# Designing a minibinder for 4-hydroxy-tetrahydrodipicolinate reductase

The target is 4-hydroxy-tetrahydrodipicolinate reductase from Coxiella burnetii.

Target sequence: MAINVIINGINGKMGRVVKENITAQSDLELVSGTGRQDDLAKTIQTTHADVVIDFTTPQSVFHNAEIIIQSGARPVIGTTGLTLEQIALLDKQCRNKKLGAIVAPNFSVGAVLMMKYAKEAAHYFPDVEIIEMHHSQKIDAPSGTAIKTAQMIGEMRSSKKDEPFKDRARGEIKNGIPIHSIRLPGLFSHQSVIFGSNGETLTIRHDGMDRNCTMPGIFMACRKVMELDYLVYGLENLL

Starting binder: SVEELLRRIEKLAKDSPEAREAYRAAKSIYEENGEDDPAGKHFLRNIRSYLIYYLAGSSSDFQ

A model of the two together, with the target as the first chain:
């Protein structure tokens, strides 16, 4: 039996990519696409949607999620902007309805595994630096993924290390880890976690070439949410 | 363990008032549901993951 899927925000950048990729998923059926002008609750009920993928706006995401759950469907949310209070409320609604939900700020399986394996490597390699590279229009630096990676590595360490360098050329220090940021046309989303040791280095690298890199994670989430009766935040908590 | 999750959340909470409020919410849920309640444990994982992304200033999903 196919999982009936609605894409909410179907005309946005992410919505279009999901639409293009979902046709290759034999167990997922796109039953409708919705935008701001559509009645999401009515669409869920008329199509018998099981899952609604949401890529909309921070201003709409909480209301959308409530509609999805109250209509008997399962949200798979990539839209940012939910607060912890809102996540708690949505989780309670999921539990009451016995419906799964997934909220993830990053749906790239490769990025999540890169961070997971970097955390493991950090047990054995006290010296590490991060290079992150993104398209030229990305304003924030260092990237959220790089800062998260540095935080995850910092959790696994208790050893005292040399004090961070103050030289700007040596990167921005997060949790004792230098992060180097590159912005160039032709890039999309790339990160290398480079460990140094006596006589060797170890590099754990993820290259997201375009938004297609998030498709496996999104579709995995659509399948996993059918097996849940509560809300999961973060793709790492599904793996 | 639940205690380990709470400790990690508490460590994150030192960085901001919003994170401290999240820690209070997490602790309250744990105390209300007890350490053997699976409902409490998954919510603590949600809080920890949320705070890590929040404190990292997570980049937009479609950057």
């Amino acid at each position: 039996m196919a999982i009936n899927v609605i894409i909410n925000g179907i005309n946005g950048k992410m919505g279009r990519v999901v639409k293009e990729n979902i046709t290759a998923q034999s167990d997922l059926e796109l039953v409708s696409g919705t935008g701001r002008q559509d009645d999401l609750a009515k669409t869920i009920q008329t199509t018998h949607a099981d899952v609604v993928i949401d890529f909309t706006t921070p201003q709409s995401v909480f209301h959308n999620a409530e509609i999805i759950i109250q209509s008997g469907a399962r949200p798979v949310i990539g839209t940012t902007g939910l607060t912890l209070e809102q996540i708690a409320l949505l989780d309670k609604q999921c539990r009451n309805k016995k419906l799964g939900a997934i909220v993830a700020p990053n749906f790239s399986v490769g990025a999540v595994l890169m961070m997971k394996y970097a955390k493991e490597a950090a047990h054995y390699f006290p010296d590490v630096e991060i290079i992150e590279m993104h398209h030229s229009q990305k304003i924030d630096a260092p990237s959220g993924t790089a800062i998260k990676t540095a935080q995850m590595i910092g959790e696994m360490r208790s050893s005292k290390k040399d004090e961070p360098f103050k030289d700007r050329a040596r990167g921005e220090i997060k949790n004792g880890i230098p992060i180097h940021s590159i912005r160039l046309p032709g890039l999309f989303s790339h990160q290398s976690v480079i460990f140094g040791s006596n006589g060797e280095t170890l590099t754990i690298r993820h290259d997201g070439m375009d938004r297609n890199c998030t498709m496996p994670g999104i579709f995995m989430a659509c399948r996993k949410v059918m097996e849940l009766d509560y809300l999961v935040y973060g793709l790492e908590n599904l793996l | 363990s639940v205690e380990e999750l709470l400790r990690r959340i508490e460590k994150l909470a030192k960085d901001s008032p919003e994170a401290r409020e999240a820690y209070r919410a997490a602790k309250s849920i744990y105390e209300e549901n007890g350490e053997d309640d699976p409902a409490g444990k998954h919510f603590l994982r949600n809080i920890r993951s949320y705070l890590i992304y929040y404190l990292a200033g997570s980049s937009s999903d479609f950057q």

All structures and outcomes below are a model's predictions, plausible but never measured.

## A39Q+N46M

Problem: The starting binder is the current lead. On its helix 3, A39 grazes target R95, while N46 hydrogen-bonds to the backbone of target L231 and Y233. How do glutamine and methionine fare?

Solution: Predicted binding is reduced. Q39 hydrogen-bonds to R95, but M46 offers only packing, against target I87, D91 and Y233. Losing the backbone bonds probably outweighs these gains.

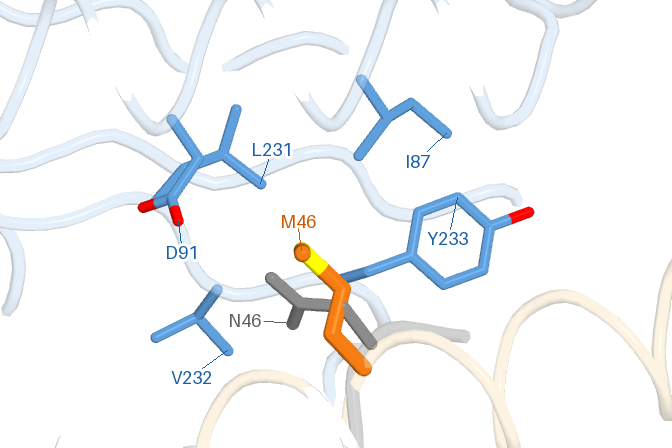
N46M, with the old side chain gray, the new one orange, and target I87, D91, L231 and Y233 blue. The close-ups each come from a single predicted structure, whose polar contacts are dashed; a bond that most other predictions lack is treated as absent in the text.

## K11I+N46I+S59I+F62Q

Problem: Besides N46, this mutant replaces K11 on helix 1, which skims target G154, and two tail residues: S59, hydrogen-bonded to target K138, and F62, near target M14 and R211. What follows?

Solution: The mutant reduces predicted binding. The binder shifts, I59 meets target T80 and P105, and Q62 bonds to target N106. Isoleucine cannot supply N46's backbone bonds, again a likely cost.

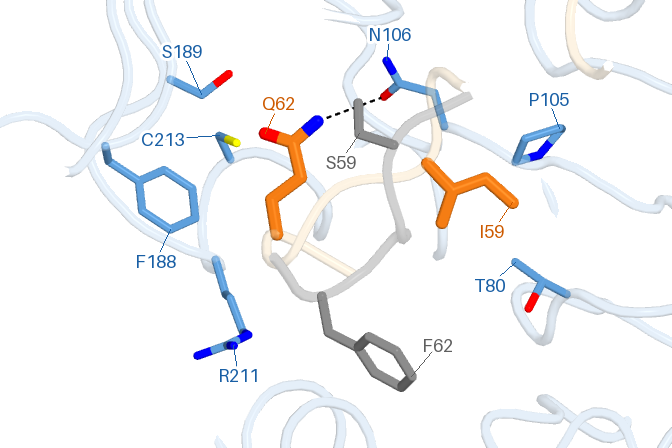
S59I+F62Q beside target T80, P105, N106 and F188.

## Y53M+A56Q+S58F+S59E

Problem: On helix 3, Y53 rests on target P105, and A56 on target I147 and K148. In the tail, S58 brushes target G144 and S59 bonds to K138. What does replacing all four do?

Solution: Predicted binding is reduced. Q56 hydrogen-bonds to target Q151, E59 bonds to target T80, and F58 covers I147 and K148. These contacts do not readily explain the decline.

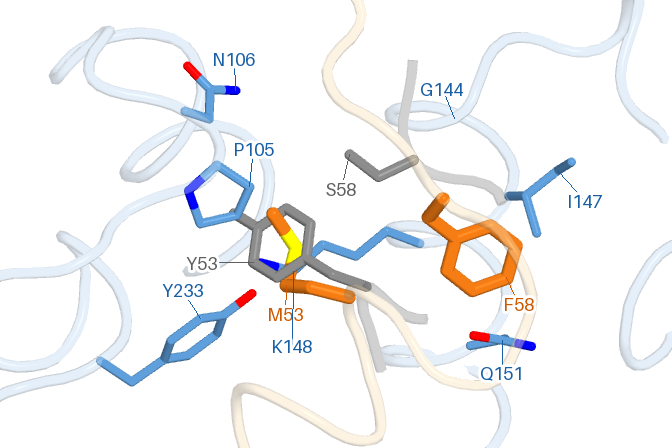
Y53M+S58F with target P105, I147, K148 and Q151.

## A39E+F43Y+Y50F+Y53H

Problem: Along helix 3, A39 lies near target R95, F43 touches target A88, Y50 nestles among target T83, L84, I87 and Y233, and Y53 meets P105. Do an acid and three different rings matter?

Solution: Predicted binding is essentially unchanged, so the current lead stays. Y43 bonds to R95, which E39 hardly reaches. F50 and H53 preserve the packing, suggesting that neither original hydroxyl is essential.

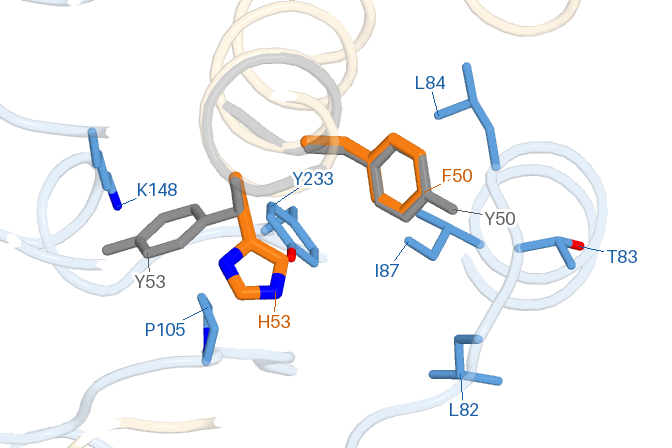
Y50F+Y53H against target L84, I87, P105 and Y233.

## H42R+S60A

Problem: H42 on helix 3 hydrogen-bonds to target D91 and leans on target Y230, while tail residue S60 has no stable partner. What happens with arginine and alanine?

Solution: Predicted binding holds level, and neither replacement is kept. R42 retains Y230 but loses D91, so that bond appears dispensable. A60 only skims target T80 and P105.

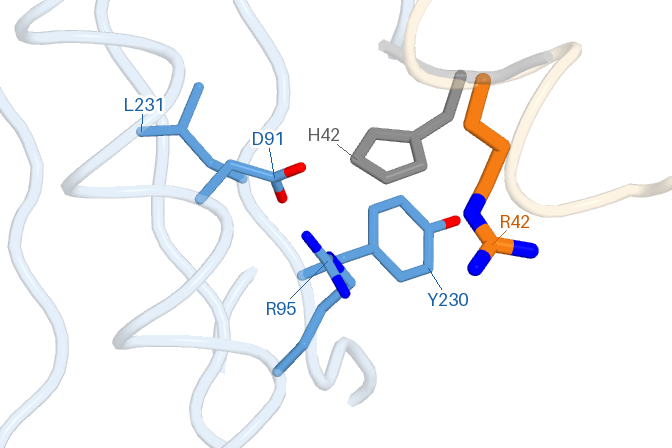
H42R near target D91 and Y230.

## K11Q+N46W+Y50W

Problem: K11 lies by target G154, N46 bonds to the target backbone, and Y50 covers the patch around target L84. How do a glutamine and two tryptophans compare?

Solution: Predicted binding is sharply reduced. The model cannot place the binder reliably, leaving no contacts to interpret. Two bulky rings may overcrowd the contact face of helix 3.

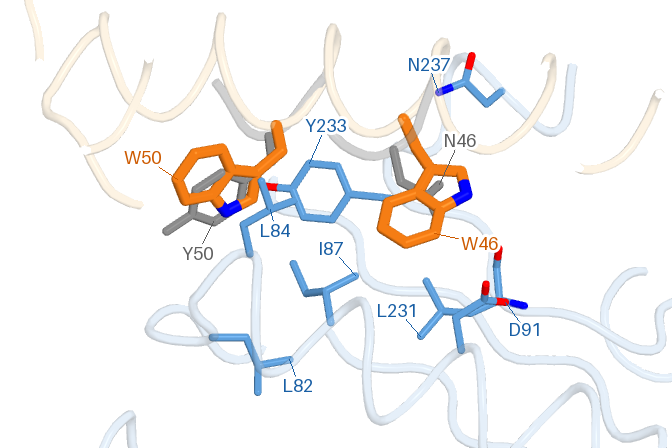
N46W+Y50W with target L84, I87, L231 and Y233.

## S58K+D61R+Q63N

Problem: In the tail, S58 grazes target G144, D61 lacks a steady partner, and Q63 brushes target R211. What does a more positive tail bring?

Solution: It leaves predicted binding about the same and is not adopted. In a shifted pose, R61 forms a salt bridge with target E172 and N63 bonds to target I139, while binder A22 leaves target L84. Gains and losses may cancel.

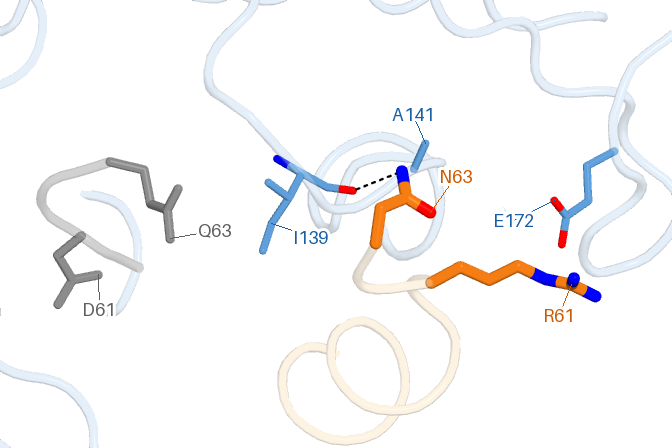
D61R+Q63N near target I139, A141 and E172, with the old binder laid onto the new pose.

## A39D+S59A+Q63T

Problem: A39 and Q63 make glancing contact with target R95 and R211, respectively, and S59 bonds to target K138. Does replacing them make a difference?

Solution: Predicted binding is effectively unchanged, and the current lead stands. D39 finds no partner, T63 stays peripheral, and A59 rests on target T80. The serine's bond seems to matter little.

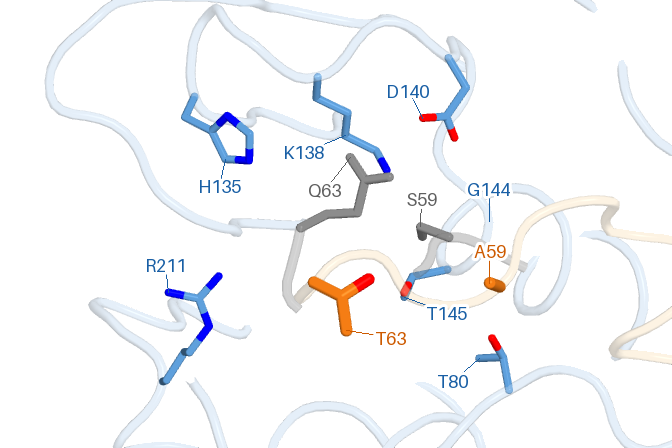
S59A+Q63T with target T80, K138 and R211.

## H42W+F43Y

Problem: These helix 3 neighbors touch target D91 and Y230 (H42) and target A88 (F43). What if both grow larger?

Solution: Predicted binding is greatly reduced, and no dependable pose emerges. Since an earlier mutant tolerates F43Y, suspicion falls on W42, whose rigid ring may not fit where flexible arginine does.

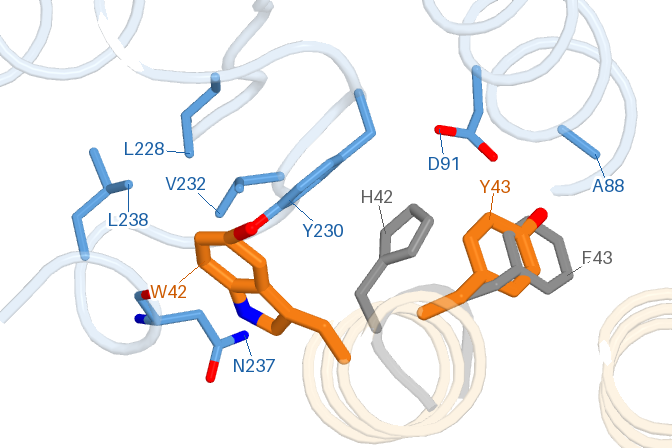
H42W+F43Y beside target A88, D91 and Y230.

## H42V+N46F+S49H+Q63K

Problem: On helix 3, H42 bonds to target D91, N46 to the target backbone, and S49 to target E236 and N237. Tail residue Q63 skims target R211. How does this mutant do?

Solution: The result is strongly reduced predicted binding, with the binder's placement uncertain. Disrupting several hydrogen bonds while adding rings is a plausible cause, though no single replacement can be blamed.

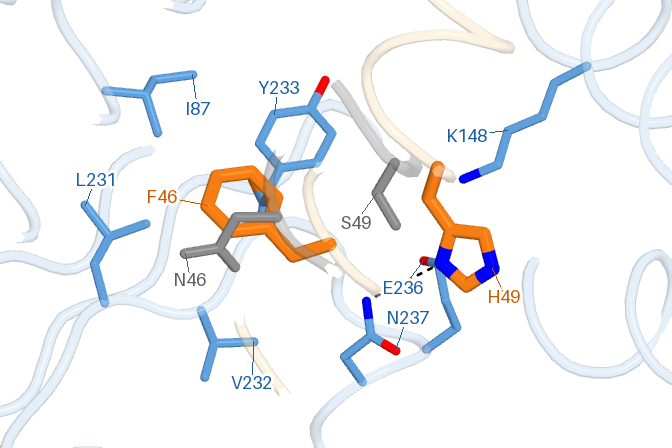
N46F+S49H with target L231, Y233, E236 and N237.

## E21K+I52L+S60A+Q63N

Problem: E21 on helix 2 and S60 in the tail lack stable partners, I52 on helix 3 touches target K148, and Q63 grazes target R211. What do a charge reversal and three modest replacements yield?

Solution: Predicted binding is improved, making this mutant the current lead. L52 also reaches target M152, while N63 lies against target F55 and bonds to the backbone of target G78, A104, P105 and F107. K21 has no steady contact but may suit the nearby target E85 better than an acid does. Individual contributions are unresolved.

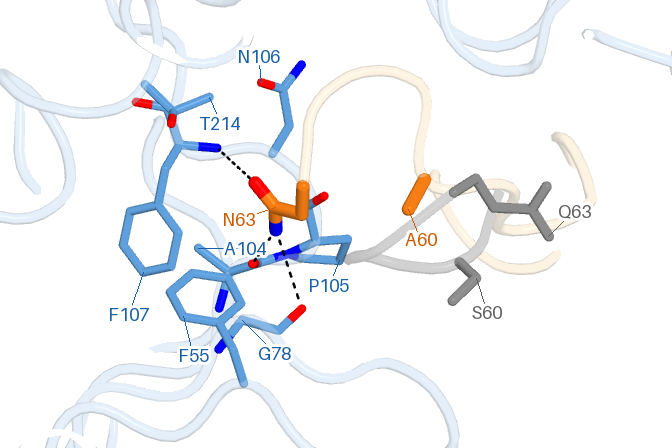
S60A+Q63N near target F55, G78, P105 and F107, with the old binder laid onto the new pose.

## L52I+N63Q

Problem: L52 now touches target K148 and M152, and N63 bonds to the backbone around target P105. What if both revert?

Solution: Predicted binding is about unchanged, so the current lead keeps L52 and N63. I52 and Q63 make much the same contacts, which suggests that the preceding gain owes more to E21K, S60A or both.

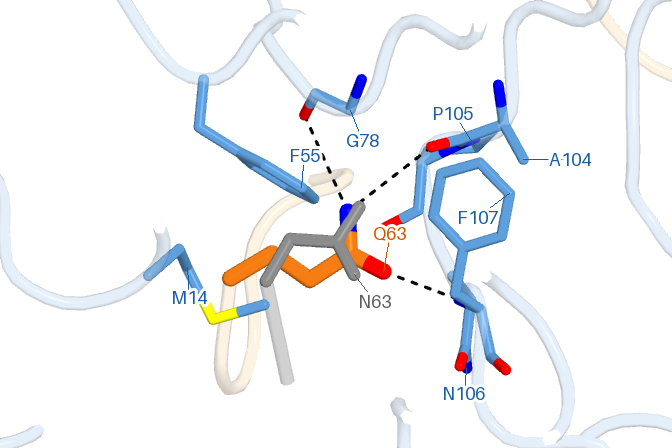
N63Q among target F55, G78, N106 and F107.

## A25M+H42R

Problem: A25 on helix 2 makes no lasting contact, while H42 engages target D91 and Y230. What comes of lengthening both?

Solution: The pair improves predicted binding and joins the current lead. M25 reaches target L84 and E85, R42 keeps Y230, and binder F43 gains target I87 and D91. Since H42R+S60A is neutral in the starting binder, methionine covering hydrophobic L84 is the likelier explanation, though it is never tested alone.

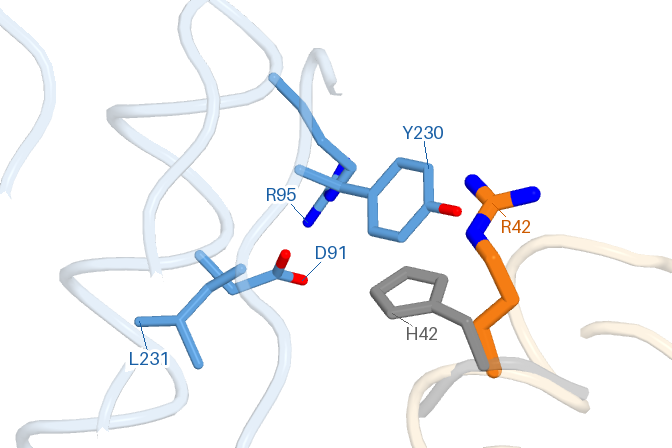
H42R with target D91, R95 and Y230.

## Y53D+D61R

Problem: Y53 now contacts target P105, N106 and Y233 and bonds to target K148 and E236. D61 pairs with target K138 and bonds to target G144 and T145, close to the target's acidic D140. How do the new charges play out?

Solution: Predicted binding stays much the same, and the mutant is set aside. D53 forms a salt bridge with K148 and R61 bonds to target T80, perhaps compensating for the lost interactions.

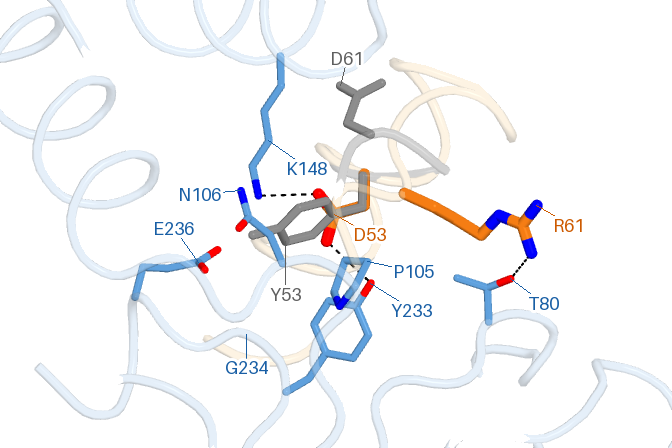
Y53D+D61R beside target T80, P105, K148 and Y233.

## R8F+F43M+R48H

Problem: R8 on helix 1 and R48 on helix 3 both sit near the target's positive K119, and R48 forms a salt bridge with target E155. F43 touches target I87, A88 and D91. What is the net effect of replacing them?

Solution: Improved predicted binding makes this the current lead. F8 rests against E155 and H48 hydrogen-bonds to it, while M43 scarcely meets the target. Less repulsion from K119 may be the reason, but the replacements are not tested separately.

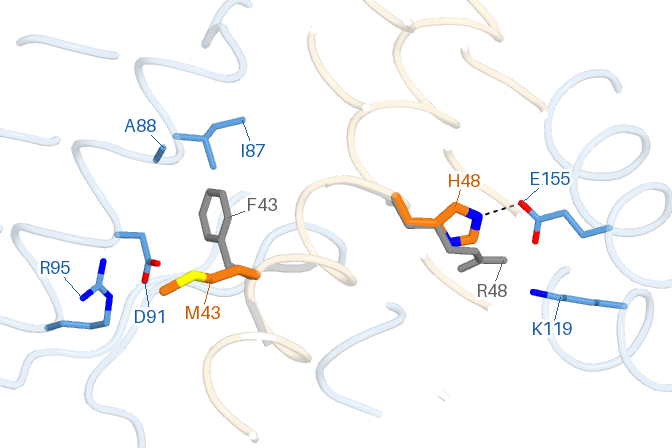
F43M+R48H with target D91, R95, K119 and E155.

## K21Y+Y50Q

Problem: K21 now forms a salt bridge with target E85, and Y50 still covers target T83, L84, I87 and Y233. How do tyrosine and glutamine serve?

Solution: Predicted binding is practically unchanged, and neither is carried forward. Y21 loses the salt bridge, but Q50 retains most of the packing and bonds to the backbone of target L82 and T83, possibly offsetting that loss.

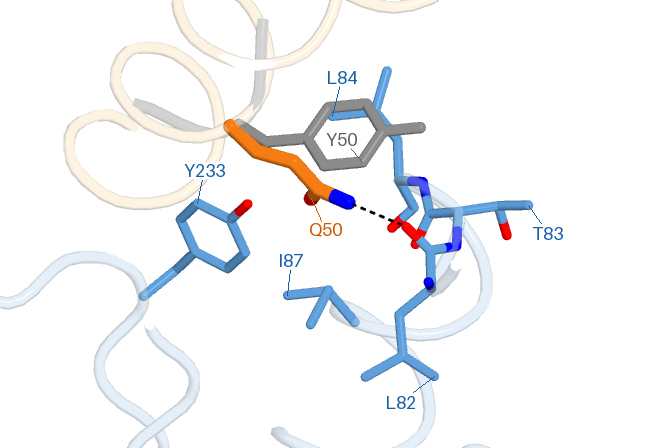
Y50Q against target L82, T83, L84 and Y233.

## What this target wants from a binder

The best design carries R8F+E21K+A25M+H42R+F43M+R48H+I52L+S60A+Q63N, and its predicted binding is greatly improved over the start.

Final binder: SVEELLRFIEKLAKDSPEARKAYRMAKSIYEENGEDDPAGKRMLRNIHSYLLYYLAGSSADFN

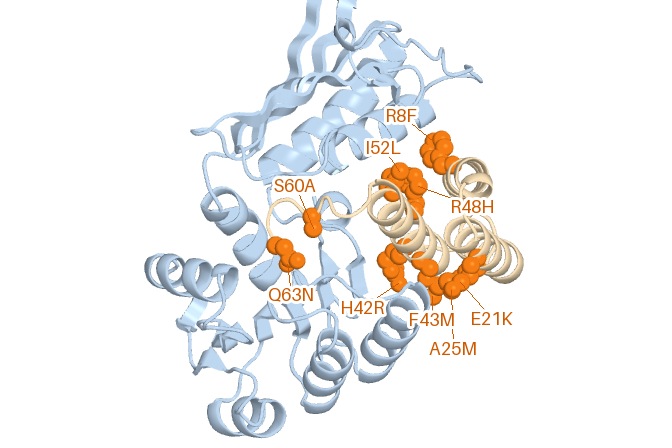
The final complex, with the target pale blue, the binder pale orange and the replaced side chains as orange spheres.

The predictions favor an interface built on binder helix 3, with compact polar side chains at its center: N46 for the backbone of target L231 and Y233, and S49 for target E236 and N237. Binder position 50 covers target L84, I87 and Y233 with tyrosine, phenylalanine or glutamine. Position 52 takes leucine or isoleucine against target K148, and position 53 tolerates several side chains over target P105.

Around this core, the favored combinations put methionine at binder position 25 beside target L84, lysine at 21 near target E85, and largely uncharged residues at 8 and 48 near target K119. In the binder's tail, D61 pairs with target K138 and F62 lies against target F188, although tail contacts often rearrange with little predicted effect.

The predictions disfavor hydrophobic replacements of N46 and tryptophan at binder position 42 or 50, with the caution that each appears only alongside other replacements.